Engineer: The target is an MPN domain-containing protein from Alphaproteobacteria.

Target sequence: MEIGTARDAERLLAPCFAGAEAEKLAILHLDGDRRAIAVDERPSCDLPLRAIVRAALEREAAGLIVAHNHPSGDPTPSPEDIEATRALAEVAARLGIQLHDHLIFAGGECTSFRALGLL

Starting minibinder sequence: MRRRRLEDPEDQEEVRRAMRRLMRALFELFPGISRRELRRIVANNMTREKGMSAEEAYELAERLVAAA

Folding the sequences together gives this model.
């Protein structure tokens, strides 16, 4: 499936967070044509930069979209989320991997870092 | 997927520099990375970034990894 927009990523990733009562992280791996290769899910919302990059290299991903949820219903990115996301984007870029977006699922809505100017 | 090898000395130098930069970044991030993994990652990157054939990229990556 080709991922051309944030809406495409939202539709693919939203099921990962359905019914979730705790924060979790999903990582969408894309090839060079923006086609979905794999989705990894983790039980916590921290951004383990080295683990994410290692998995991307193992899957031969050219691009990533990361997502997490806020069970509180508040979609606001935390300063920690913003800092970690930018660090991931910089490290991934050194390795030829583009971080396309970071999505937050909260209150039945999806918020995009790229749409907010944060990425 | 280039059908012929890089022939311009400046282009060849640029590819070698790019591979070495990538190798340094990988060693910094993953100090215990195996030679097999390093070769695979570097070759795949060159195929994607420089348009080298897979065979050409693996040959060059193998030589650079062996020299390191």
């Amino acid at each position: 499936m080709e991922i051309g927009t944030a809406r495409d990523a939202e539709r693919l990733l939203a099921p990962c967070f359905a019914g979730a009562e705790a924060e979790k992280l999903a990582i969408l791996h894309l090839d060079g044509d923006r086609r979905a290769i794999a989705v990894d899910e983790r039980p916590s919302c921290d951004l383990p930069l080295r683990a994410i990059v290692r998995a991307a290299l193992e899957r031969e991903a050219a691009g990533l979209i990361v997502a997490h949820n806020h069970p509180s219903g508040d979609p606001t990115p935390s300063p920690e989320d913003i800092e970690a996301t930018r660090a991931l984007a910089e490290v991934a870029a050194r390795l030829g991997i583009q971080l396309h977006d970071h999505l937050i699922f909260a209150g039945g809505e999806c918020t995009s870092f790229r749409a907010l100017g944060l990425l | 997927m280039r059908r012929r090898r890089l022939e311009d000395p400046e282009d060849q130098e640029e590819v070698r520099r790019a591979m070495r930069r990538l190798m340094r970044a990988l060693f910094e991030l993953f100090p215990g990375i195996s030679r097999r993994e390093l070769r695979r990652i570097v070759a795949n990157n060159m195929t994607r970034e420089k348009g080298m054939s897979a065979e050409e990229a693996y040959e060059l990556a193998e030589r650079l990894v062996a020299a390191a």

Analyst: Every structure and binding effect here is computed, not measured.

Engineer: Does the binder hold the target more tightly with aspartate in place of Arg21 and alanine in place of Leu22?

Analyst: Yes, it is predicted to bind more tightly, and it becomes the incumbent, the design that further mutations build on. Arg21 has no lasting contact, whereas Asp21 lies against the target's Arg94 and forms a salt bridge. Leu22 rests on the target's Leu95, while Ala22 only grazes that residue and Arg94. Elsewhere in the binder, Glu49 meets target Gly96, Asn44 loses its hydrogen bond to target Glu60, and Arg24 comes near the similarly charged Arg94. The new charge pair plausibly helps, but the mutations' effects can't be separated.

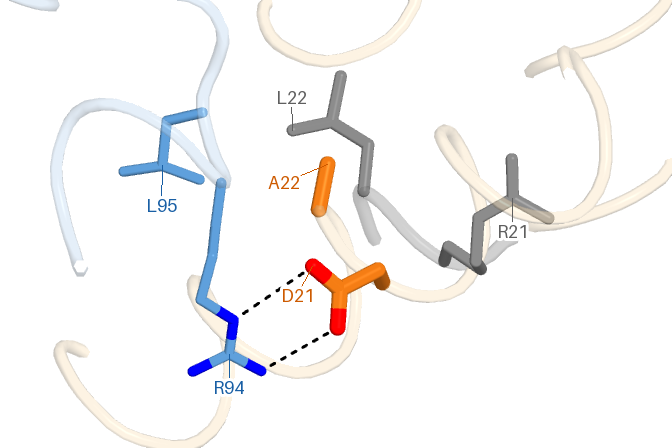
Aspartate in place of Arg21 and alanine in place of Leu22, with old side chains gray, new ones orange, and target Arg94 and Leu95 blue. Here and below, any dashes link polar atoms that lie close in one sampled model; only those that persist from model to model count as bonds in the text.

Engineer: Say whether methionine in place of Arg40, with aspartate in place of Asn44, raises binding.

Analyst: It doesn't; predicted binding falls sharply. In the incumbent, Arg40 forms a salt bridge with the target's Glu60, which Asn44 brushes. The variant can't be placed reliably, so its contacts are unknown. Removing a positive charge and adding a negative one beside a glutamate probably turns attraction into repulsion.

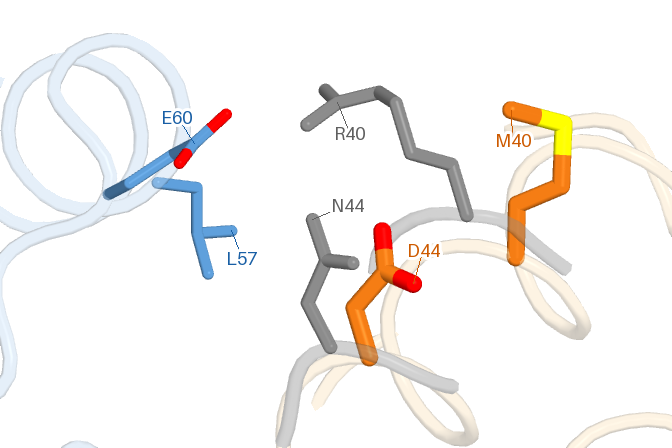
Methionine in place of Arg40 and aspartate in place of Asn44, with target Leu57 and Glu60.

Engineer: How does binding shift, if at all, with leucine in place of both Asp21 and Arg48?

Analyst: It shifts far downward in the prediction, leaving no dependable bound arrangement. Asp21 pairs with the target's Arg94, while Arg48 lies against target Ala62 and hydrogen-bonds to the backbone of Gly96. Leucine's side chain can supply neither polar interaction, which may explain the drop.

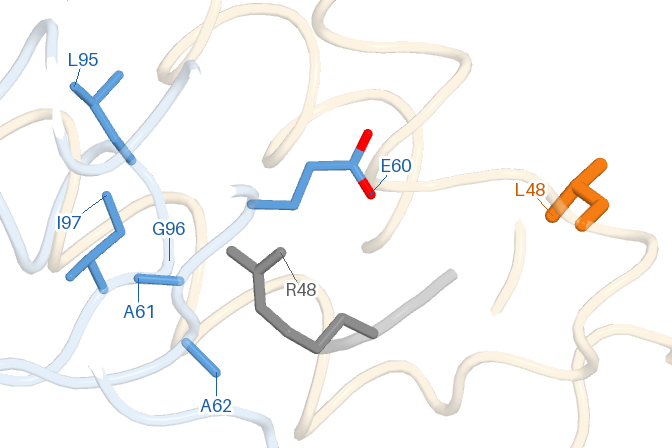
Leucine in place of Arg48, overlaid on the earlier design's pose, with target Ala62, Leu95, Gly96 and Ile97.

Engineer: What's the verdict on valine in place of Arg40 and phenylalanine in place of Asn45?

Analyst: Unfavourable, with much weaker predicted binding. Valine can't reproduce Arg40's salt bridge to target Glu60, and phenylalanine lacks the amide of Asn45, which hydrogen-bonds to the backbone of target Leu95. The lost charge or the bulky ring could be responsible, but the variant's placement is too uncertain to tell.

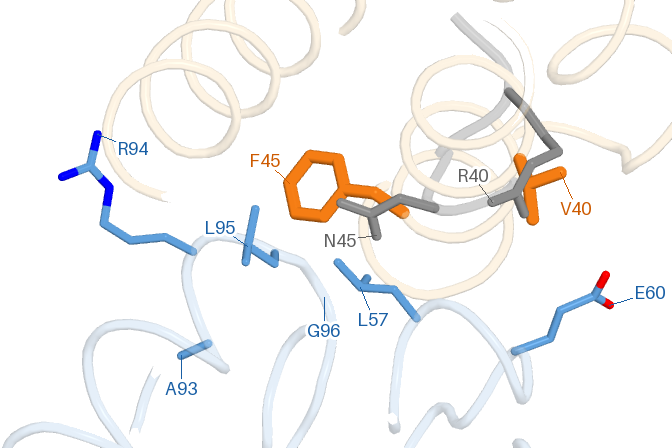
Valine in place of Arg40 and phenylalanine in place of Asn45, with target Leu57, Glu60, Leu95 and Gly96.

Engineer: Does asparagine in place of Glu49 make binding tighter than the incumbent's?

Analyst: No, predicted binding is essentially unchanged, so the incumbent stays. Glu49 leans on the target's Gly96, and Asn49 hydrogen-bonds to that residue's backbone instead. Meanwhile, binder Leu29 loses contact with target Val53, so the gain and loss may cancel.

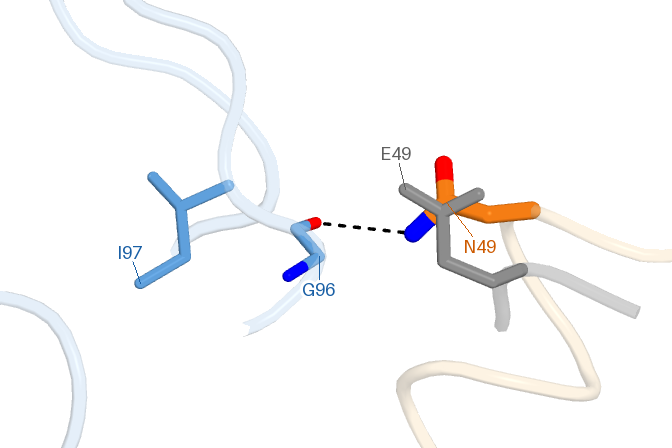
Asparagine in place of Glu49, with target Gly96 and Ile97.

Engineer: Say whether alanine in place of Asn45, with aspartate in place of Ser53, raises binding.

Analyst: It does in the prediction, and both mutations carry forward. Asn45's hydrogen bond to the target backbone gives way to alanine's light touch on target Leu95 and Gly96. Binder position 53, in a loop, makes no steady contact either way, and binder Glu28 loses its salt bridge to target Arg94. These contacts don't explain the gain, though alanine's preference for helices might steady the binder's second helix.

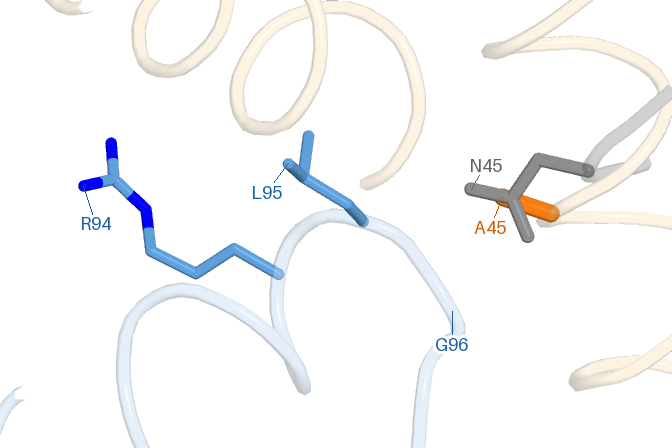
Alanine in place of Asn45, with target Arg94, Leu95 and Gly96.

Engineer: Can you tell me how binding shifts with glutamate in place of Gln12 and aspartate in place of Glu37?

Analyst: It doesn't shift appreciably in the prediction, and neither mutation is kept. Neither position engages the target steadily in the incumbent or the variant, so there is probably little for these modest changes to affect.

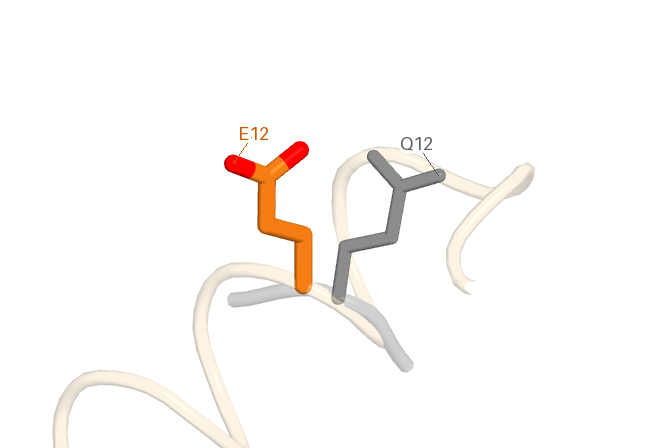
Glutamate in place of Gln12, with no target residue near enough to draw.

Engineer: What's the verdict on tryptophan in place of Leu29 and glutamine in place of Phe30?

Analyst: Unfavourable: computed binding is far weaker, with no trustworthy docking. Leu29 touches the target's Val53 and makes a backbone hydrogen bond to its Arg50. Phe30 spreads over Arg50, Val53, Arg54 and Leu57 on that target helix. Polar glutamine probably covers this greasy surface poorly, and tryptophan may be too large.

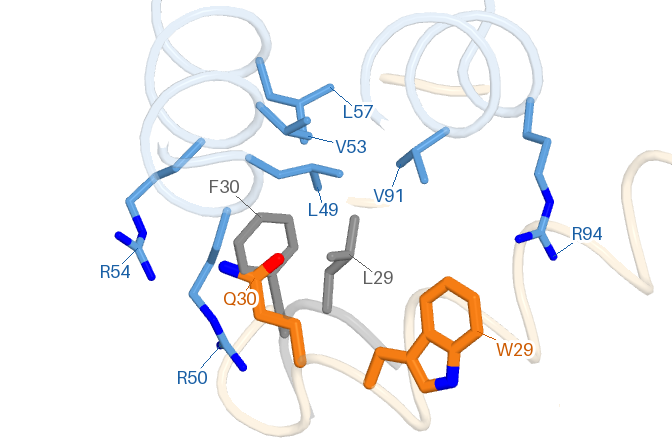
Tryptophan in place of Leu29 and glutamine in place of Phe30, overlaid on the earlier pose, with target Arg50, Val53, Arg54 and Leu57.

Engineer: Is binding tighter with valine in place of Ala25 and histidine in place of Ile41?

Analyst: Yes, it is modelled as tighter, and this is the new incumbent. In the binder's first helix, Ala25 contacts target Arg94, while Val25 also reaches target Leu95. His41 sits against target Leu57, as isoleucine does. Extra nonpolar contact from valine is a reasonable explanation, though this round doesn't isolate it.

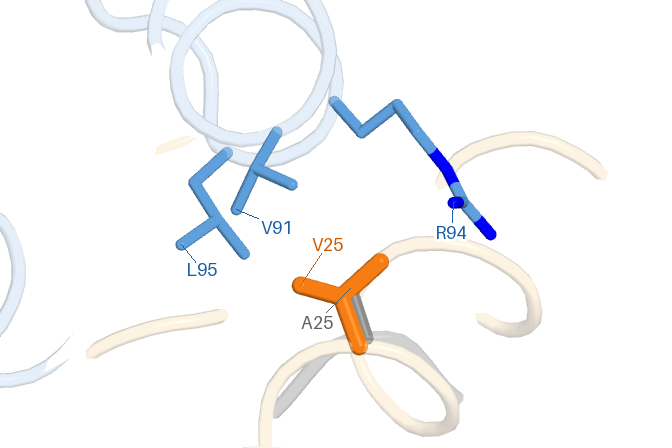
Valine in place of Ala25, with target Val91, Arg94 and Leu95.

Engineer: Say whether leucine in place of Val25 raises binding.

Analyst: It doesn't; it lowers predicted binding. Leucine keeps valine's contacts with target Arg94 and Leu95 and adds Val91, and binder Arg24 no longer sits near Arg94. However, binder Leu29 comes away from target Val53. The longer side chain may gain its reach at a neighbour's expense.

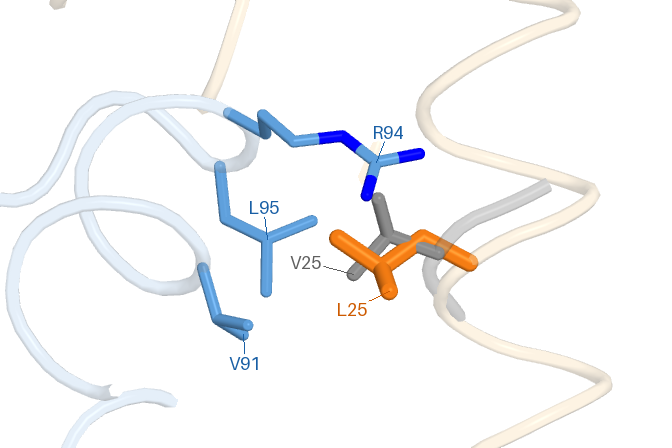
Leucine in place of Val25, with target Val91, Arg94 and Leu95.

Engineer: How does binding shift, if at all, with phenylalanine in place of Ala22 and asparagine in place of Phe30?

Analyst: It is predicted to shift steeply downward, and the bound geometry is unresolved. Ala22 only skims target Arg94 and Leu95, but that needn't mean a ring fits there. Small, polar asparagine is also unlikely to replace Phe30's broad contact with the target helix around Val53.

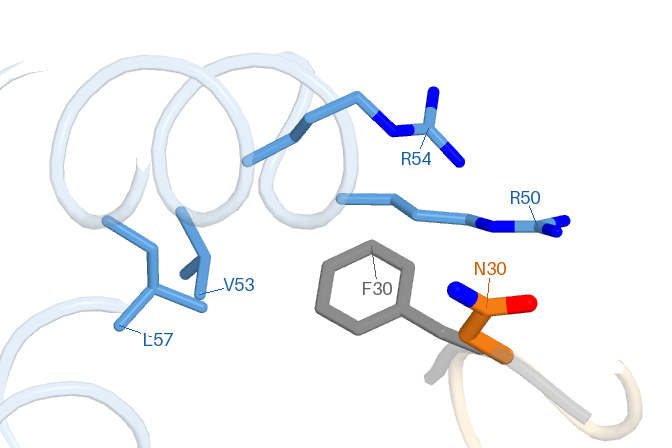
Asparagine in place of Phe30, overlaid on the earlier pose, with target Arg50, Val53, Arg54 and Leu57.

Engineer: What's the verdict on asparagine in place of Ala22 and glycine in place of Leu29?

Analyst: Unfavourable, with far weaker binding expected and no reliable picture of the complex. Ala22 makes little contact, but Leu29 nestles against the target's Leu49 and Val53. Glycine removes that side chain and tends to loosen helices, making it the likelier cause, though asparagine may contribute.

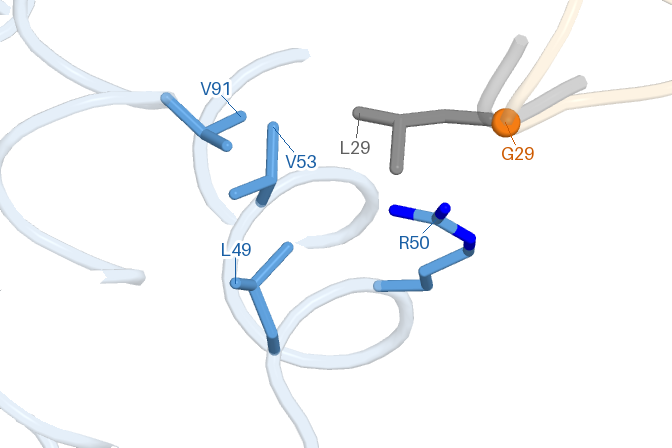
Glycine in place of Leu29, with target Leu49, Arg50, Val53 and Val91.

Engineer: Does the variant with alanine in place of Leu29 and glutamine in place of Glu49 bind more tightly?

Analyst: No; predicted binding is much weaker. Ala29 loses leucine's contacts with target Leu49 and Val53 and the backbone hydrogen bond to Arg50, merely brushing Arg50 and Arg54. Binder Gln49 gains a hydrogen bond to the backbone of target Ala93, which glutamate hardly reaches. That apparently can't make up for the missing hydrophobic contact.

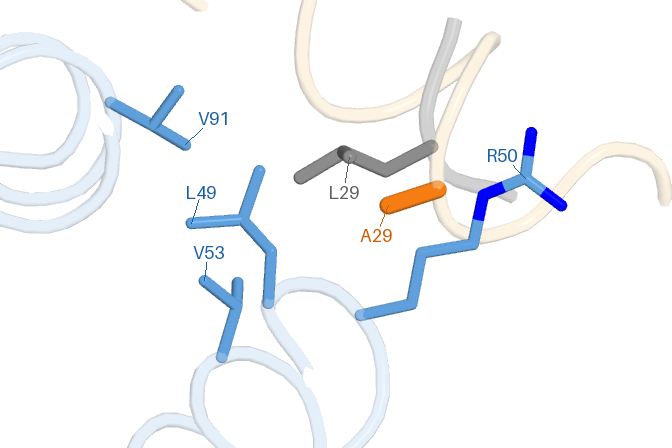
Alanine in place of Leu29, with target Leu49, Arg50, Val53 and Val91.

Engineer: Say whether leucine in place of both Phe30 and Arg48 raises binding.

Analyst: It doesn't; computed binding drops a long way. Of Phe30's target partners, Leu30 retains only Arg54. Leu48 still lies against target Ala62 and Gly96, but loses arginine's hydrogen bonds to the backbone of Leu95 and Gly96. Either the reduced coverage or the lost bonds could matter.

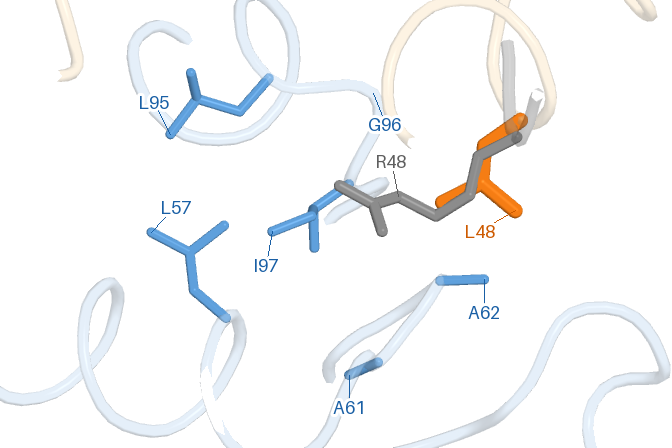
Leucine in place of Arg48, with target Ala62, Leu95, Gly96 and Ile97.

Engineer: Can you tell me how binding shifts with serine in place of Glu49?

Analyst: It shifts upward in the prediction, and serine joins the incumbent. Glu49 grazes the target's Ala93 and Gly96, and Ser49 grazes only Gly96. The gain belongs to this mutation alone, but the contacts don't reveal why.

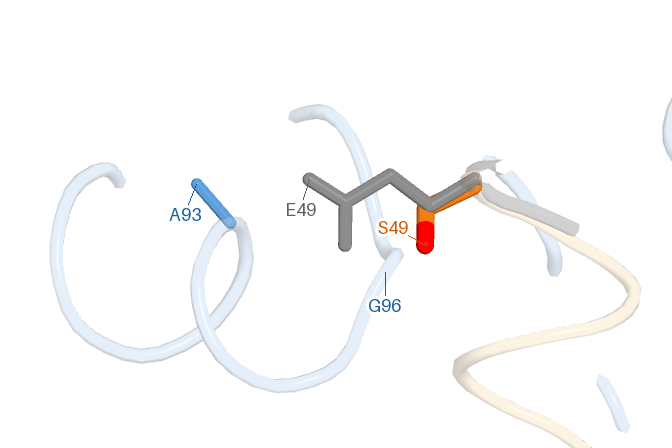
Serine in place of Glu49, with target Ala93 and Gly96.

Engineer: What's the verdict on phenylalanine in place of Leu29 and glutamine in place of Arg40?

Analyst: Unfavourable, with weaker modelled binding. Phe29 keeps the contact with target Leu49 and the backbone hydrogen bond, but trades Val53 for packing against Arg50 and Val91. Binder Phe30 picks up target Leu57, while Gln40 loses the salt bridge to target Glu60. The added contacts seem not to repay those losses.

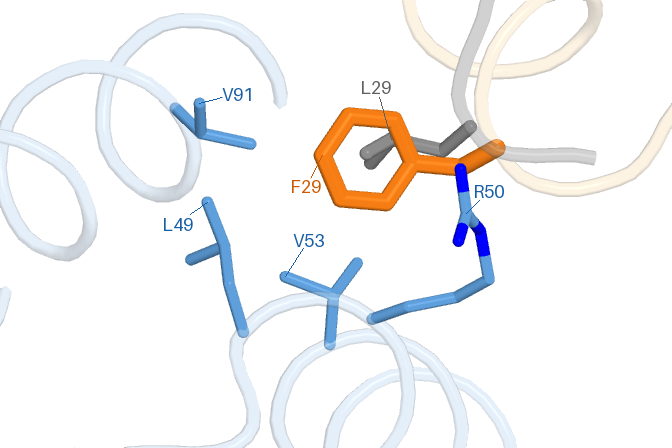
Phenylalanine in place of Leu29, with target Leu49, Arg50, Val53 and Val91.

Engineer: Is binding tighter with phenylalanine in place of Leu29 and glutamate in place of Asn44?

Analyst: No; it is predicted to be weaker. Phe29 again meets target Leu49, Arg50 and Val91 while missing Val53, now without the backbone hydrogen bond. Where Asn44 lightly touches target Glu60, Glu44 brings a like charge. Repulsion and a poorer fit of the ring may both contribute.

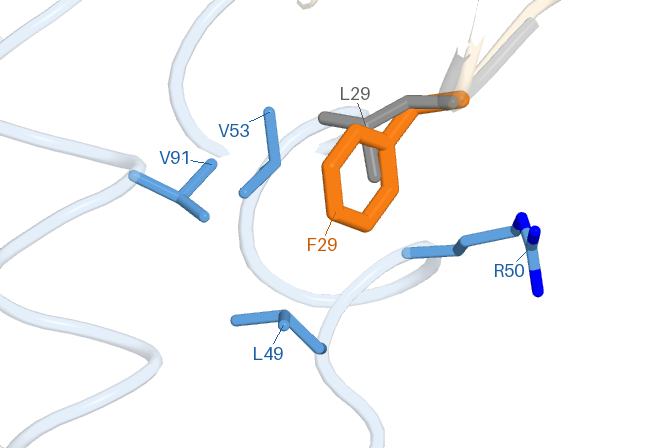
Phenylalanine in place of Leu29, shown beside target Leu49, Arg50, Val53 and Val91.

Engineer: Which design is best overall?

Analyst: The incumbent carrying Asp21, Ala22, Val25, His41, Ala45, Ser49 and Asp53. It is predicted to bind far better than the starting design, and its interface is modelled with confidence.

Final sequence: MRRRRLEDPEDQEEVRRAMRDAMRVLFELFPGISRRELRRHVANAMTRSKGMDAEEAYELAERLVAAA

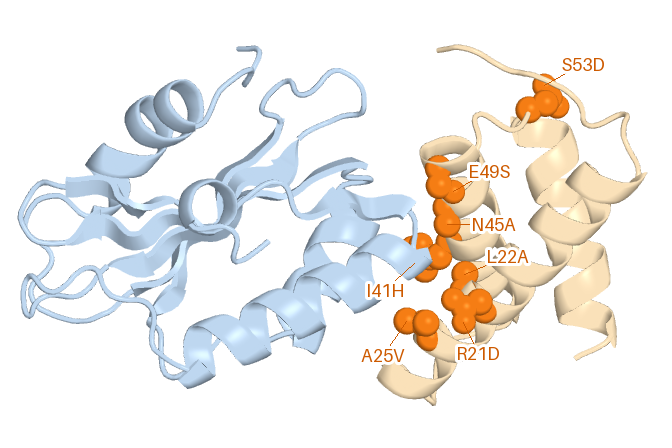
The whole final complex, with the target pale blue, the binder pale orange and side chains that differ from the start as orange spheres.

Engineer: What does this target want from a binder?

Analyst: The predictions favour a well-fitted hydrophobic centre. Binder Leu29 covers target Leu49 and Val53, binder Phe30 covers target Val53 and Arg54, and binder Val25, Leu26 and Ala45 gather around target Leu95. Binder His41 rests on target Leu57.

Around that centre, they favour complementary polar groups: Asp21 opposite the target's Arg94, Arg40 opposite its Glu60, and Arg48 donating hydrogen bonds to its backbone at Leu95 and Gly96. Serine is preferred to glutamate at binder position 49, for no clear reason.

They argue against lengthening Val25 to leucine, shrinking or enlarging Leu29, replacing Phe30 with something smaller or polar, removing Arg40 or Arg48, and putting an acid at binder position 44, beside target Glu60. Apart from the single mutations at binder positions 25 and 49, these preferences rest on paired mutations and modelled contacts, so each residue's share remains an inference.